# Fitting an antibody to a helix-and-loop site on a cytochrome C biogenesis protein

How does an antibody hold a surface that mixes small alanines, which offer little to grip, with charged side chains, which are comfortable in water? That is the problem at this site, where two helical stretches meet adjoining loops. The target is a cytochrome C biogenesis protein from an unclassified Picosynechococcus, possibly just one domain of it. All structures and outcomes here come from computation, not experiment.

Target sequence: MVENQAIAVVTTTETLAEAQRIAEALVAEKLIACAQIKPIDSIYRWQGEVQNSSEFQIVCKTIASNYQAIEAAIVANHSYELPEIYGIALTHGYEPYLNWIAANSNNVPSGKDAETEGRGDRE

Starting antibody Fv: VH: QVQLVQSGAEVKKPGASVKVSCKVSGYSLSKLIVHWVRQAPGKGLEWMGGFKSRIDYTIYAQKFQGRVTMTEDTSTDTAYMELSSLRSEDTAVYYCATTEGYRLLNLKIDPWGRGTLVTVSS VL: QSALTQPPSASGSPGQSVTISCTGTSSDIGSSDAVSWYQQHPGKAPKLMIYEVSKRASGVPDRFSGSKSGNTASLTVSGLQAEDEADYYCSSVRIVTPEIVFGTGTKVTVL

The predicted pose of the binder on its target:
């Protein structure tokens, strides 16, 4: 039905400054409509030991067609070796809000798809 | 300390390709971001792209998309930049340069190789 | 895409100060913590002087300082010495593109 499915793209950063920098750039360039940033405690195994770290989660509201551009921007600017990045479909939502997401996620780069090619994808 | 040794100067004809090497020593290539930056005679610095070797991830500058390939050989800790379909405007010094860490767009770029002059003439 | 704008040249006498501007947009200098300055003597590779706007690289004298305001970054060289005669390039990040961008370069002459 909806050609540009509304999605949430989630990533996690070590610092608030990093989260704000990434989120602000994505909003300003209309790759995402908005982002929520919240402090989290993360528990995970790393190098054979259980870790407990304070981190910041970014939840970006956008449309599915922007995912690859968002992923490329996050990967390029993320300080982690293996950044957490994934999308979640918004299968149900308040329709005026979903329309607002689509209206504010309409990044059209100057000069067409040139920026997609600059992401280092080997196609 | 990280040291970068680049391959020697090259002379090419228009339409050819060139492959410049950058051997890394004193540190593991897998823990570095490698950037390629060129400088035409009397001109400024121009970023060509960067390579994050641990996850085999490359970003090419738009201007060079389709003509440039950045690769590595982990057995020799050597990075490569290949530029195809050469034109006289590609005459430049080609630098490899590195930064530590995992953030590809990190501008604490140190050290730099000495550069490789590539001359394209008919 | 356009380079960051720097004045083509700047000059000063020994002991004076020179300030070099580097002007971009909200998409690079205005939105980025990543602003660096590189010094390049003739025939040599660039050398990192300042990173993260204002941090001096190892071995760089404290007479080199960096700052930014809005979309403009600045490099100041105080106590100008003969060896400071070189080309200076700023650099920033465009997060969303994504790319690294350099400035047009400034030739500093010590009179």
């Amino acid at each position: 039905m909806v050609e540009n499915q509304a999605i949430a793209v989630v990533t996690t950063t070590e610092t608030l400054a990093e989260a704000q920098r990434i989120a602000e750039a994505l909003v300003a360039e209309k790759l995402i409509a908005c982002a929520q940033i919240k402090p989290i405690d993360s528990i995970y195994r790393w190098q054979g030991e259980v870790q407990n770290s304070s981190e910041f989660q970014i939840v970006c509201k956008t449309i599915a067609s922007n995912y690859q551009a968002i992923e490329a921007a996050i990967v390029a600017n993320h300080s982690y070796e293996l950044p957490e990045i994934y999308g979640i479909a918004l299968t149900h939502g308040y329709e005026p809000y979903l329309n607002w997401i689509a209206a504010n996620s309409n990044n059209v780069p100057s000069g067409k798809d040139a920026e997609t090619e600059g992401r280092g994808d080997r196609e | 300390q990280v040291q970068l040794v680049q391959s020697g100067a090259e002379v090419k004809k228009p339409g050819a390709s060139v492959k410049v090497s950058c051997k890394v020593s004193g540190y593991s290539l897998s823990k570095l971001i490698v950037h390629w930056v060129r400088q035409a005679p009397g001109k400024g610095l121009e970023w060509m792209g960067g390579f994050k070797s641990r996850i085999d991830y490359t970003i090419y500058a738009q201007k060079f998309q389709g003509r440039v390939t950045m690769t590595e050989d982990t057995s020799t800790d050597t990075a490569y930049m290949e530029l195809s379909s050469l034109r006289s405007e590609d005459t430049a010094v080609y630098y490899c340069a590195t930064t530590e860490g995992y953030r590809l767009l990190n501008l604490k770029i140190d050290p730099w190789g000495r550069g490789t002059l590539v001359t394209v003439s008919s | 895409q356009s380079a960051l704008t720097q004045p083509p040249s700047a000059s000063g006498s020994p002991g004076q100060s020179v300030t070099i501007s580097c002007t971009g947009t909200s998409s690079d200098i205005g939105s980025s913590d990543a602003v660096s300055w590189y010094q390049q003597h003739p025939g040599k590779a660039p050398k990192l002087m300042i990173y993260e706007v204002s941090k001096r690289a190892s071995g760089v004298p404290d007479r080199f300082s960096g700052s930014k305001s809005g979309n403009t970054a600045s490099l100041t060289v105080s106590g100008l010495q003969a060896e400071d005669e070189a080309d200076y390039y700023c650099s920033s990040v465009r997060i969303v593109t994504p790319e690294i961008v350099f400035g047009t370069g400034t030739k500093v002459t010590v009179l």

Binder residues carry H: for the heavy chain or L: for the light chain and are numbered sequentially along each. Residues without a prefix belong to the target.

In the starting model, CDR-H3 lies along A76, N77, Y80 and E81, while CDR-H2 touches V75, A76 and E81. The light chain covers the stretch from R21 to L31 and also reaches A76 and N77.

## H:R103K

Under H:R103K, predicted affinity barely moves, and the starting design stays. In CDR-H3, the arginine packs against N77 and sits near the like charge of R21. Lysine does both and also reaches H78. Both side chains are long and positive, which may make them interchangeable here.

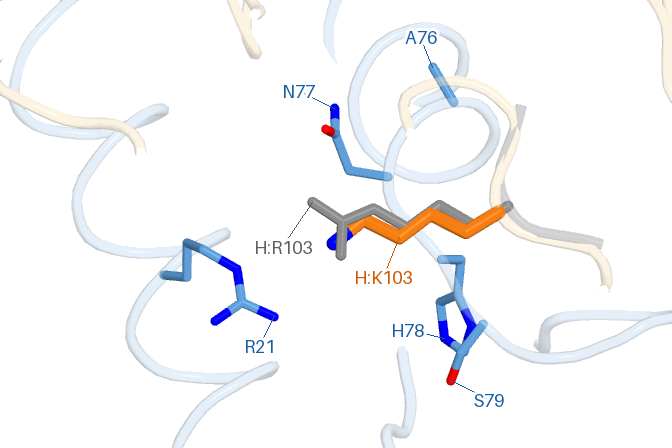
H:R103K near R21, N77 and H78, with the old side chain gray, the new one orange and target residues blue. Dashes in these pictures mark polar contacts in a single prediction; a bond that most other predictions lack is treated as absent in the text.

## H:L105S and L:I95H

Adding H:L105S and L:I95H greatly loosens the predicted grip. H:L105 in CDR-H3 packs against A76 and N77 and shares a backbone hydrogen bond with A76. L:I95 in CDR-L3 rests on R21, A25 and N77, hydrogen bonding to the last through its backbone. The mutant has no reliable pose. Making both hydrophobic side chains polar plausibly undermines the packing, but we cannot divide the blame.

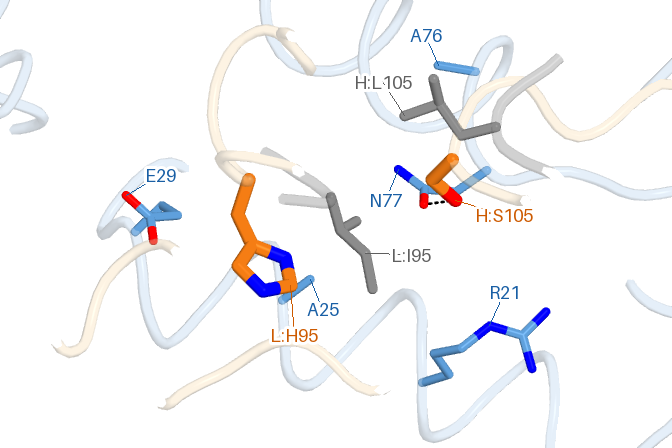
L:I95H and H:L105S with R21, A25, E29, A76 and N77.

## H:L104I

With H:L104I, predicted affinity improves, and this becomes the best design so far. Like leucine, isoleucine at this CDR-H3 position packs against A76 and makes a backbone hydrogen bond to it. The pose shifts, but the unchanged local contacts do not explain the gain. Branching nearer the backbone may favor a loop shape that fits better.

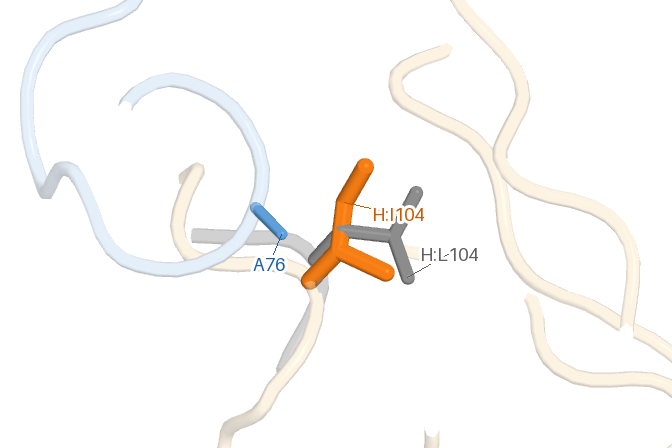
H:L104I beside A76.

## H:K52I and H:R103S

Under H:K52I and H:R103S, computed affinity falls sharply. In the best design so far, H:K52 of CDR-H2 hydrogen bonds to the backbone of Y80, and H:R103 lies against N77 and H78. The mutant cannot be placed with confidence. Isoleucine has no side-chain donor and serine has little reach, so either could be responsible.

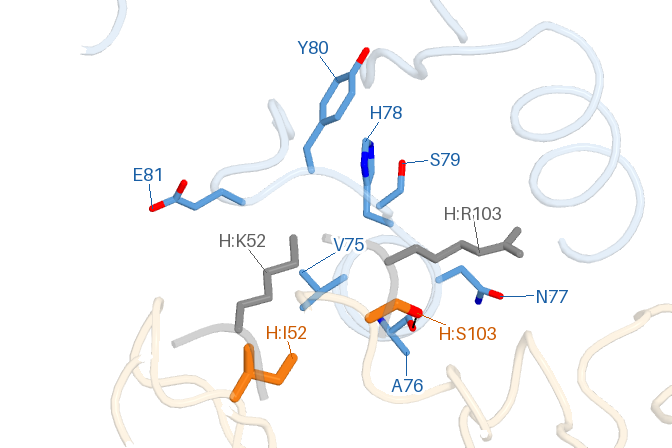
H:R103S and H:K52I with the target stretch from V75 to E81.

## H:R103N

Putting H:R103N into the best design so far weakens its predicted hold considerably. The arginine's packing on N77 and H78 gives way to an uncertain pose. Removing a positive charge near R21 might sound helpful, but lysine is tolerated and asparagine is not, suggesting that length, charge or both matter more than that repulsion.

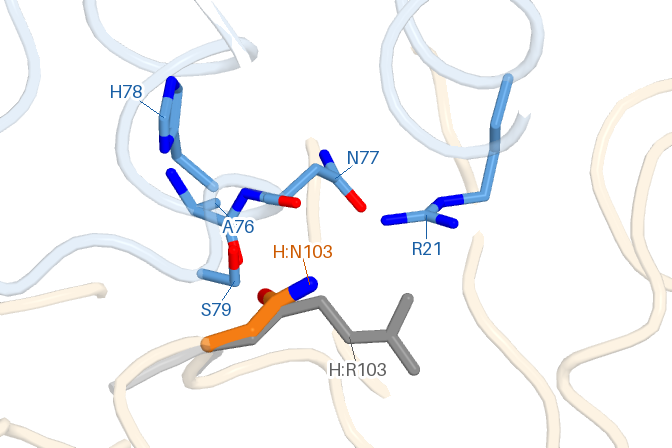
H:R103N laid onto the earlier design's pose, with R21, N77 and H78.

## H:R103K and H:N106D

For H:R103K with H:N106D, the prediction is tighter binding, and both are carried forward. Lysine keeps the packing on N77 and H78 and is no longer close to R21, while L:P98 gains contact with A73. CDR-H3 position H:106 makes no lasting target contact as either residue. Since H:R103K alone was neutral in the starting design, aspartate may help indirectly, but it is never tested alone.

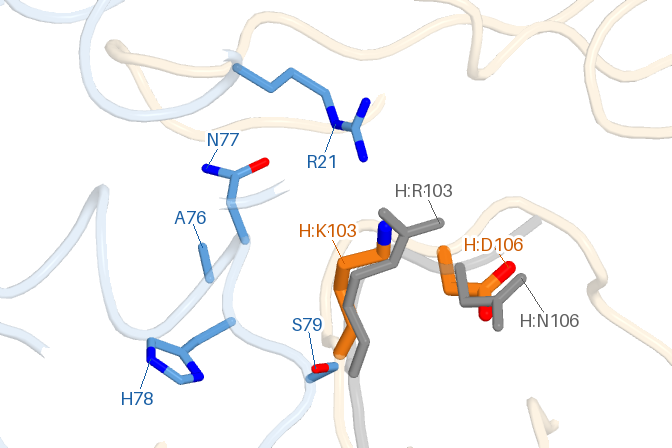
H:R103K and H:N106D with R21 and the stretch from A76 to S79.

## H:K52S and L:G30V

Under H:K52S and L:G30V, modelled affinity drops steeply. H:K52 now hydrogen bonds to the backbones of Y80 and E81 and packs against E81, whereas L:G30 in CDR-L1 has no stable contact. No dependable pose emerges for the mutant. Serine is probably too short to replace lysine, although losing a flexible glycine could also distort CDR-L1.

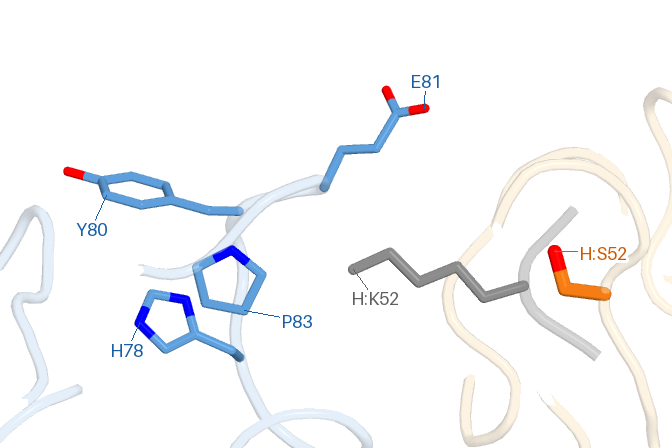
H:K52S with H78, Y80, E81 and P83.

## H:Y102K

Introducing H:Y102K greatly weakens the predicted grip. The CDR-H3 tyrosine packs against Y80 and E81, but lysine settles on S79, as does its neighbor H:K103. Hydrogen bonds from H:K52 to Y80 and from L:S27 to E29 disappear. A positive charge near E81 looks attractive, yet a flexible chain seems a poor replacement for the broad ring.

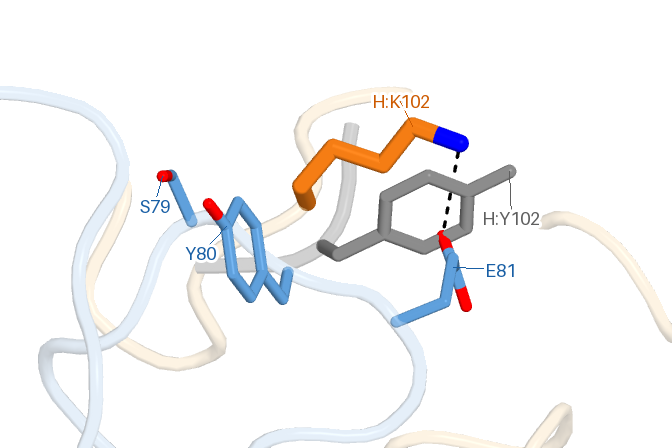
H:Y102K with S79, Y80 and E81.

## H:Y102F and H:K103N

With H:Y102F and H:K103N, predicted binding is far weaker. The original pair covers N77, H78, Y80 and E81, and the mutant finds no convincing pose. Asparagine at H:103 was already damaging alone, so this says little about whether the tyrosine needs its hydroxyl.

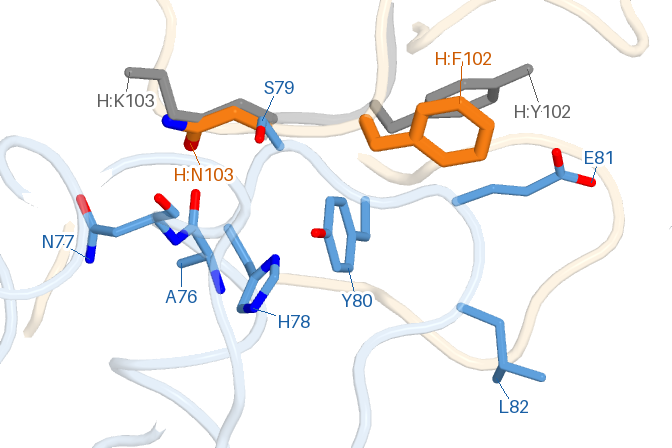
H:Y102F and H:K103N laid onto the earlier design's pose, with A76 through L82.

## H:I55K

Under H:I55K, predicted affinity moves downward. This CDR-H2 isoleucine only grazes V75, E81 and L82. Lysine packs against E81 and forms a salt bridge with it, and H:Y57 gains a hydrogen bond to the A72 backbone. However, H:K52 loses its packing on E81 and its bonds to the Y80 and E81 backbones. The new lysine appears to compete with a more useful one.

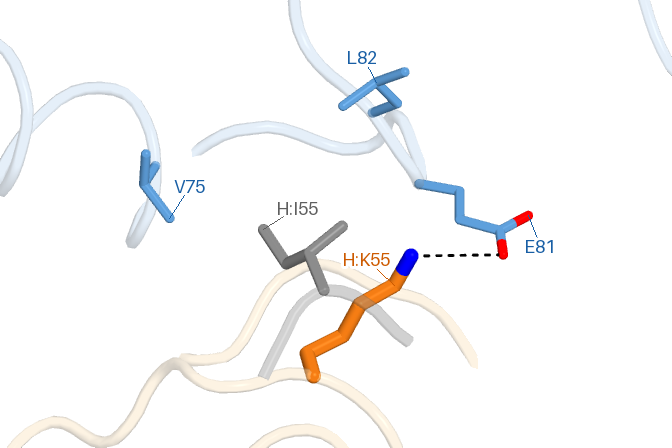
H:I55K with V75, E81 and L82.

## H:Y102G and H:L105Y

Grafting H:Y102G and H:L105Y onto the best design so far severely loosens its modelled grip. The tyrosine rests on Y80 and E81 and the leucine on A76, but the mutant's placement is unresolved. Glycine removes the ring, while a new tyrosine may crowd A76; their effects cannot be separated.

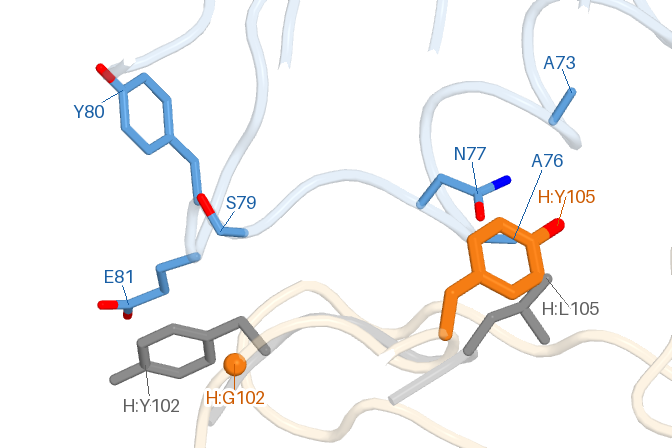
H:Y102G and H:L105Y laid onto the earlier design's pose, with A76, N77, Y80 and E81.

## L:A34E

For L:A34E, predicted affinity improves, giving a new best design so far. Neither alanine nor glutamate at this CDR-L1 position touches the target consistently, so contacts offer no explanation. An effect on loop shape or charge balance is possible.

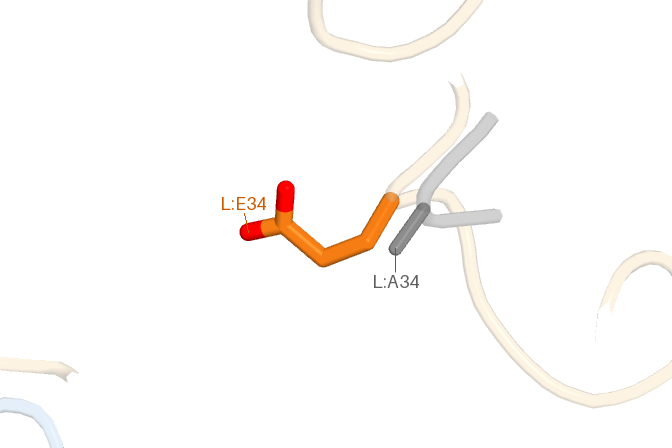
L:A34E, with no target residue close enough to be drawn.

## H:D110E

Under H:D110E, computed affinity holds about level, and aspartate stays. Neither residue at this CDR-H3 position makes a persistent target contact. Keeping the charge while adding one methylene apparently disturbs little.

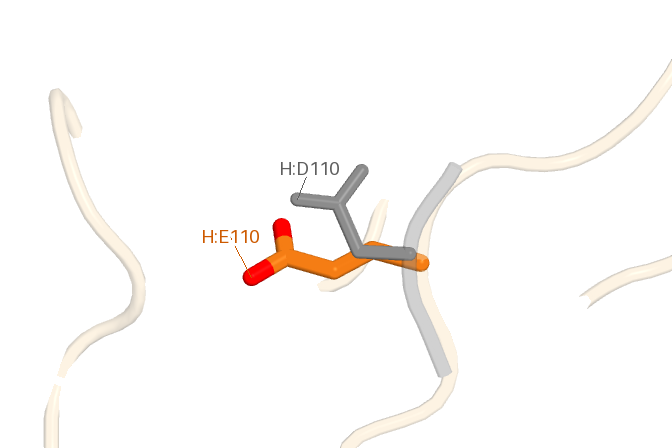
H:D110E, with no target residue near enough to show.

## H:I59L and L:S31Y

Adding H:I59L and L:S31Y loosens the predicted grip. In CDR-H2, isoleucine packs against A76, which leucine only brushes. In CDR-L1, serine skims R21, whereas tyrosine lies on A25, A28 and E29 and hydrogen bonds to E29. The pose shifts, L:D33 gains a salt bridge with R21, and H:I55 loses L82. The light chain's gains may come at the heavy chain's expense, though neither substitution is isolated.

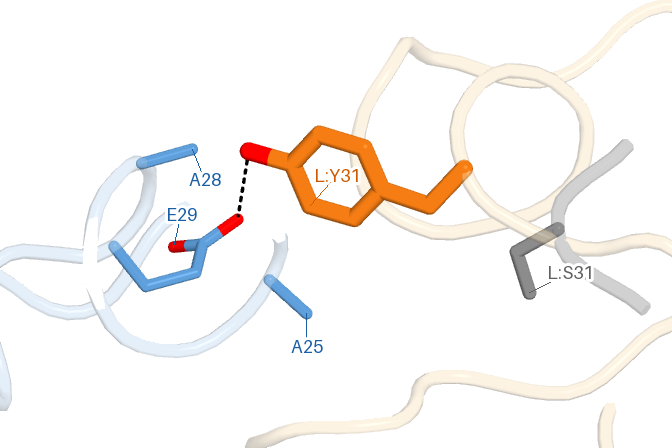
L:S31Y with A25, A28 and E29.

## H:L105N

With H:L105N, predicted binding is much weaker. Asparagine keeps leucine's backbone bond and packing with A76, and adds packing and a hydrogen bond with N77. Contacts alone do not explain the loss. Burying an amide may cost more in lost hydration than the new bond repays.

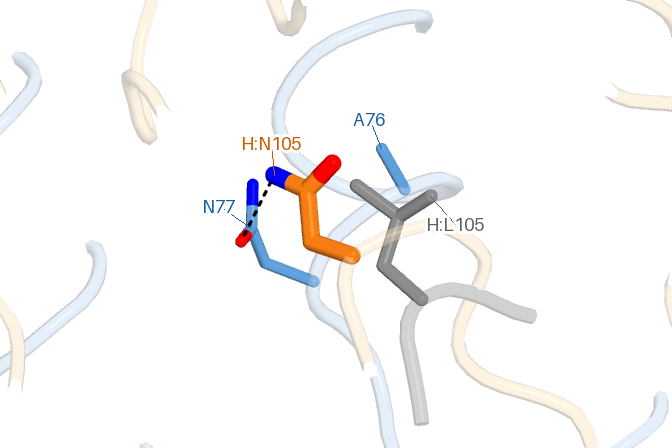
H:L105N with A76 and N77.

## The resulting design

The best design overall carries H:R103K, H:L104I, H:N106D and L:A34E. It is predicted to bind far better than the start, with moderate confidence in the modelled interface.

Final sequences: VH: QVQLVQSGAEVKKPGASVKVSCKVSGYSLSKLIVHWVRQAPGKGLEWMGGFKSRIDYTIYAQKFQGRVTMTEDTSTDTAYMELSSLRSEDTAVYYCATTEGYKILDLKIDPWGRGTLVTVSS VL: QSALTQPPSASGSPGQSVTISCTGTSSDIGSSDEVSWYQQHPGKAPKLMIYEVSKRASGVPDRFSGSKSGNTASLTVSGLQAEDEADYYCSSVRIVTPEIVFGTGTKVTVL

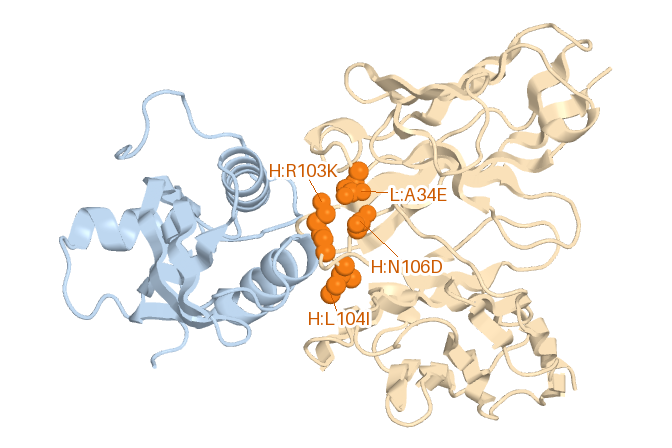
The final complex, with the target pale blue, the binder pale orange and side chains that differ from the start as orange spheres.

## What this target wants from a binder

The predictions favor hydrophobic packing around A76, with isoleucine at H:104 and leucine at H:105 also making backbone hydrogen bonds, and H:I59 and L:P98 alongside. They favor a long, positive side chain at H:103 against N77 and H78, and tyrosine at H:102 over S79 to E81.

In the model, H:K52 bonds to the Y80 and E81 backbones and H:R54 forms a salt bridge with E81. L:I95 and L:V96 provide nonpolar cover from R21 to L31, with L:S27 bonding to E29. These assignments rest on contacts or paired substitutions, so they are less certain. Acidic residues at H:106 and L:34 accompany predicted gains without steady target contact.

The predictions argue against a short, neutral residue at H:103, a polar one at H:105, and lysine at H:102 or H:55. An added salt bridge or hydrogen bond can accompany weaker predicted binding, so weigh it against what it displaces.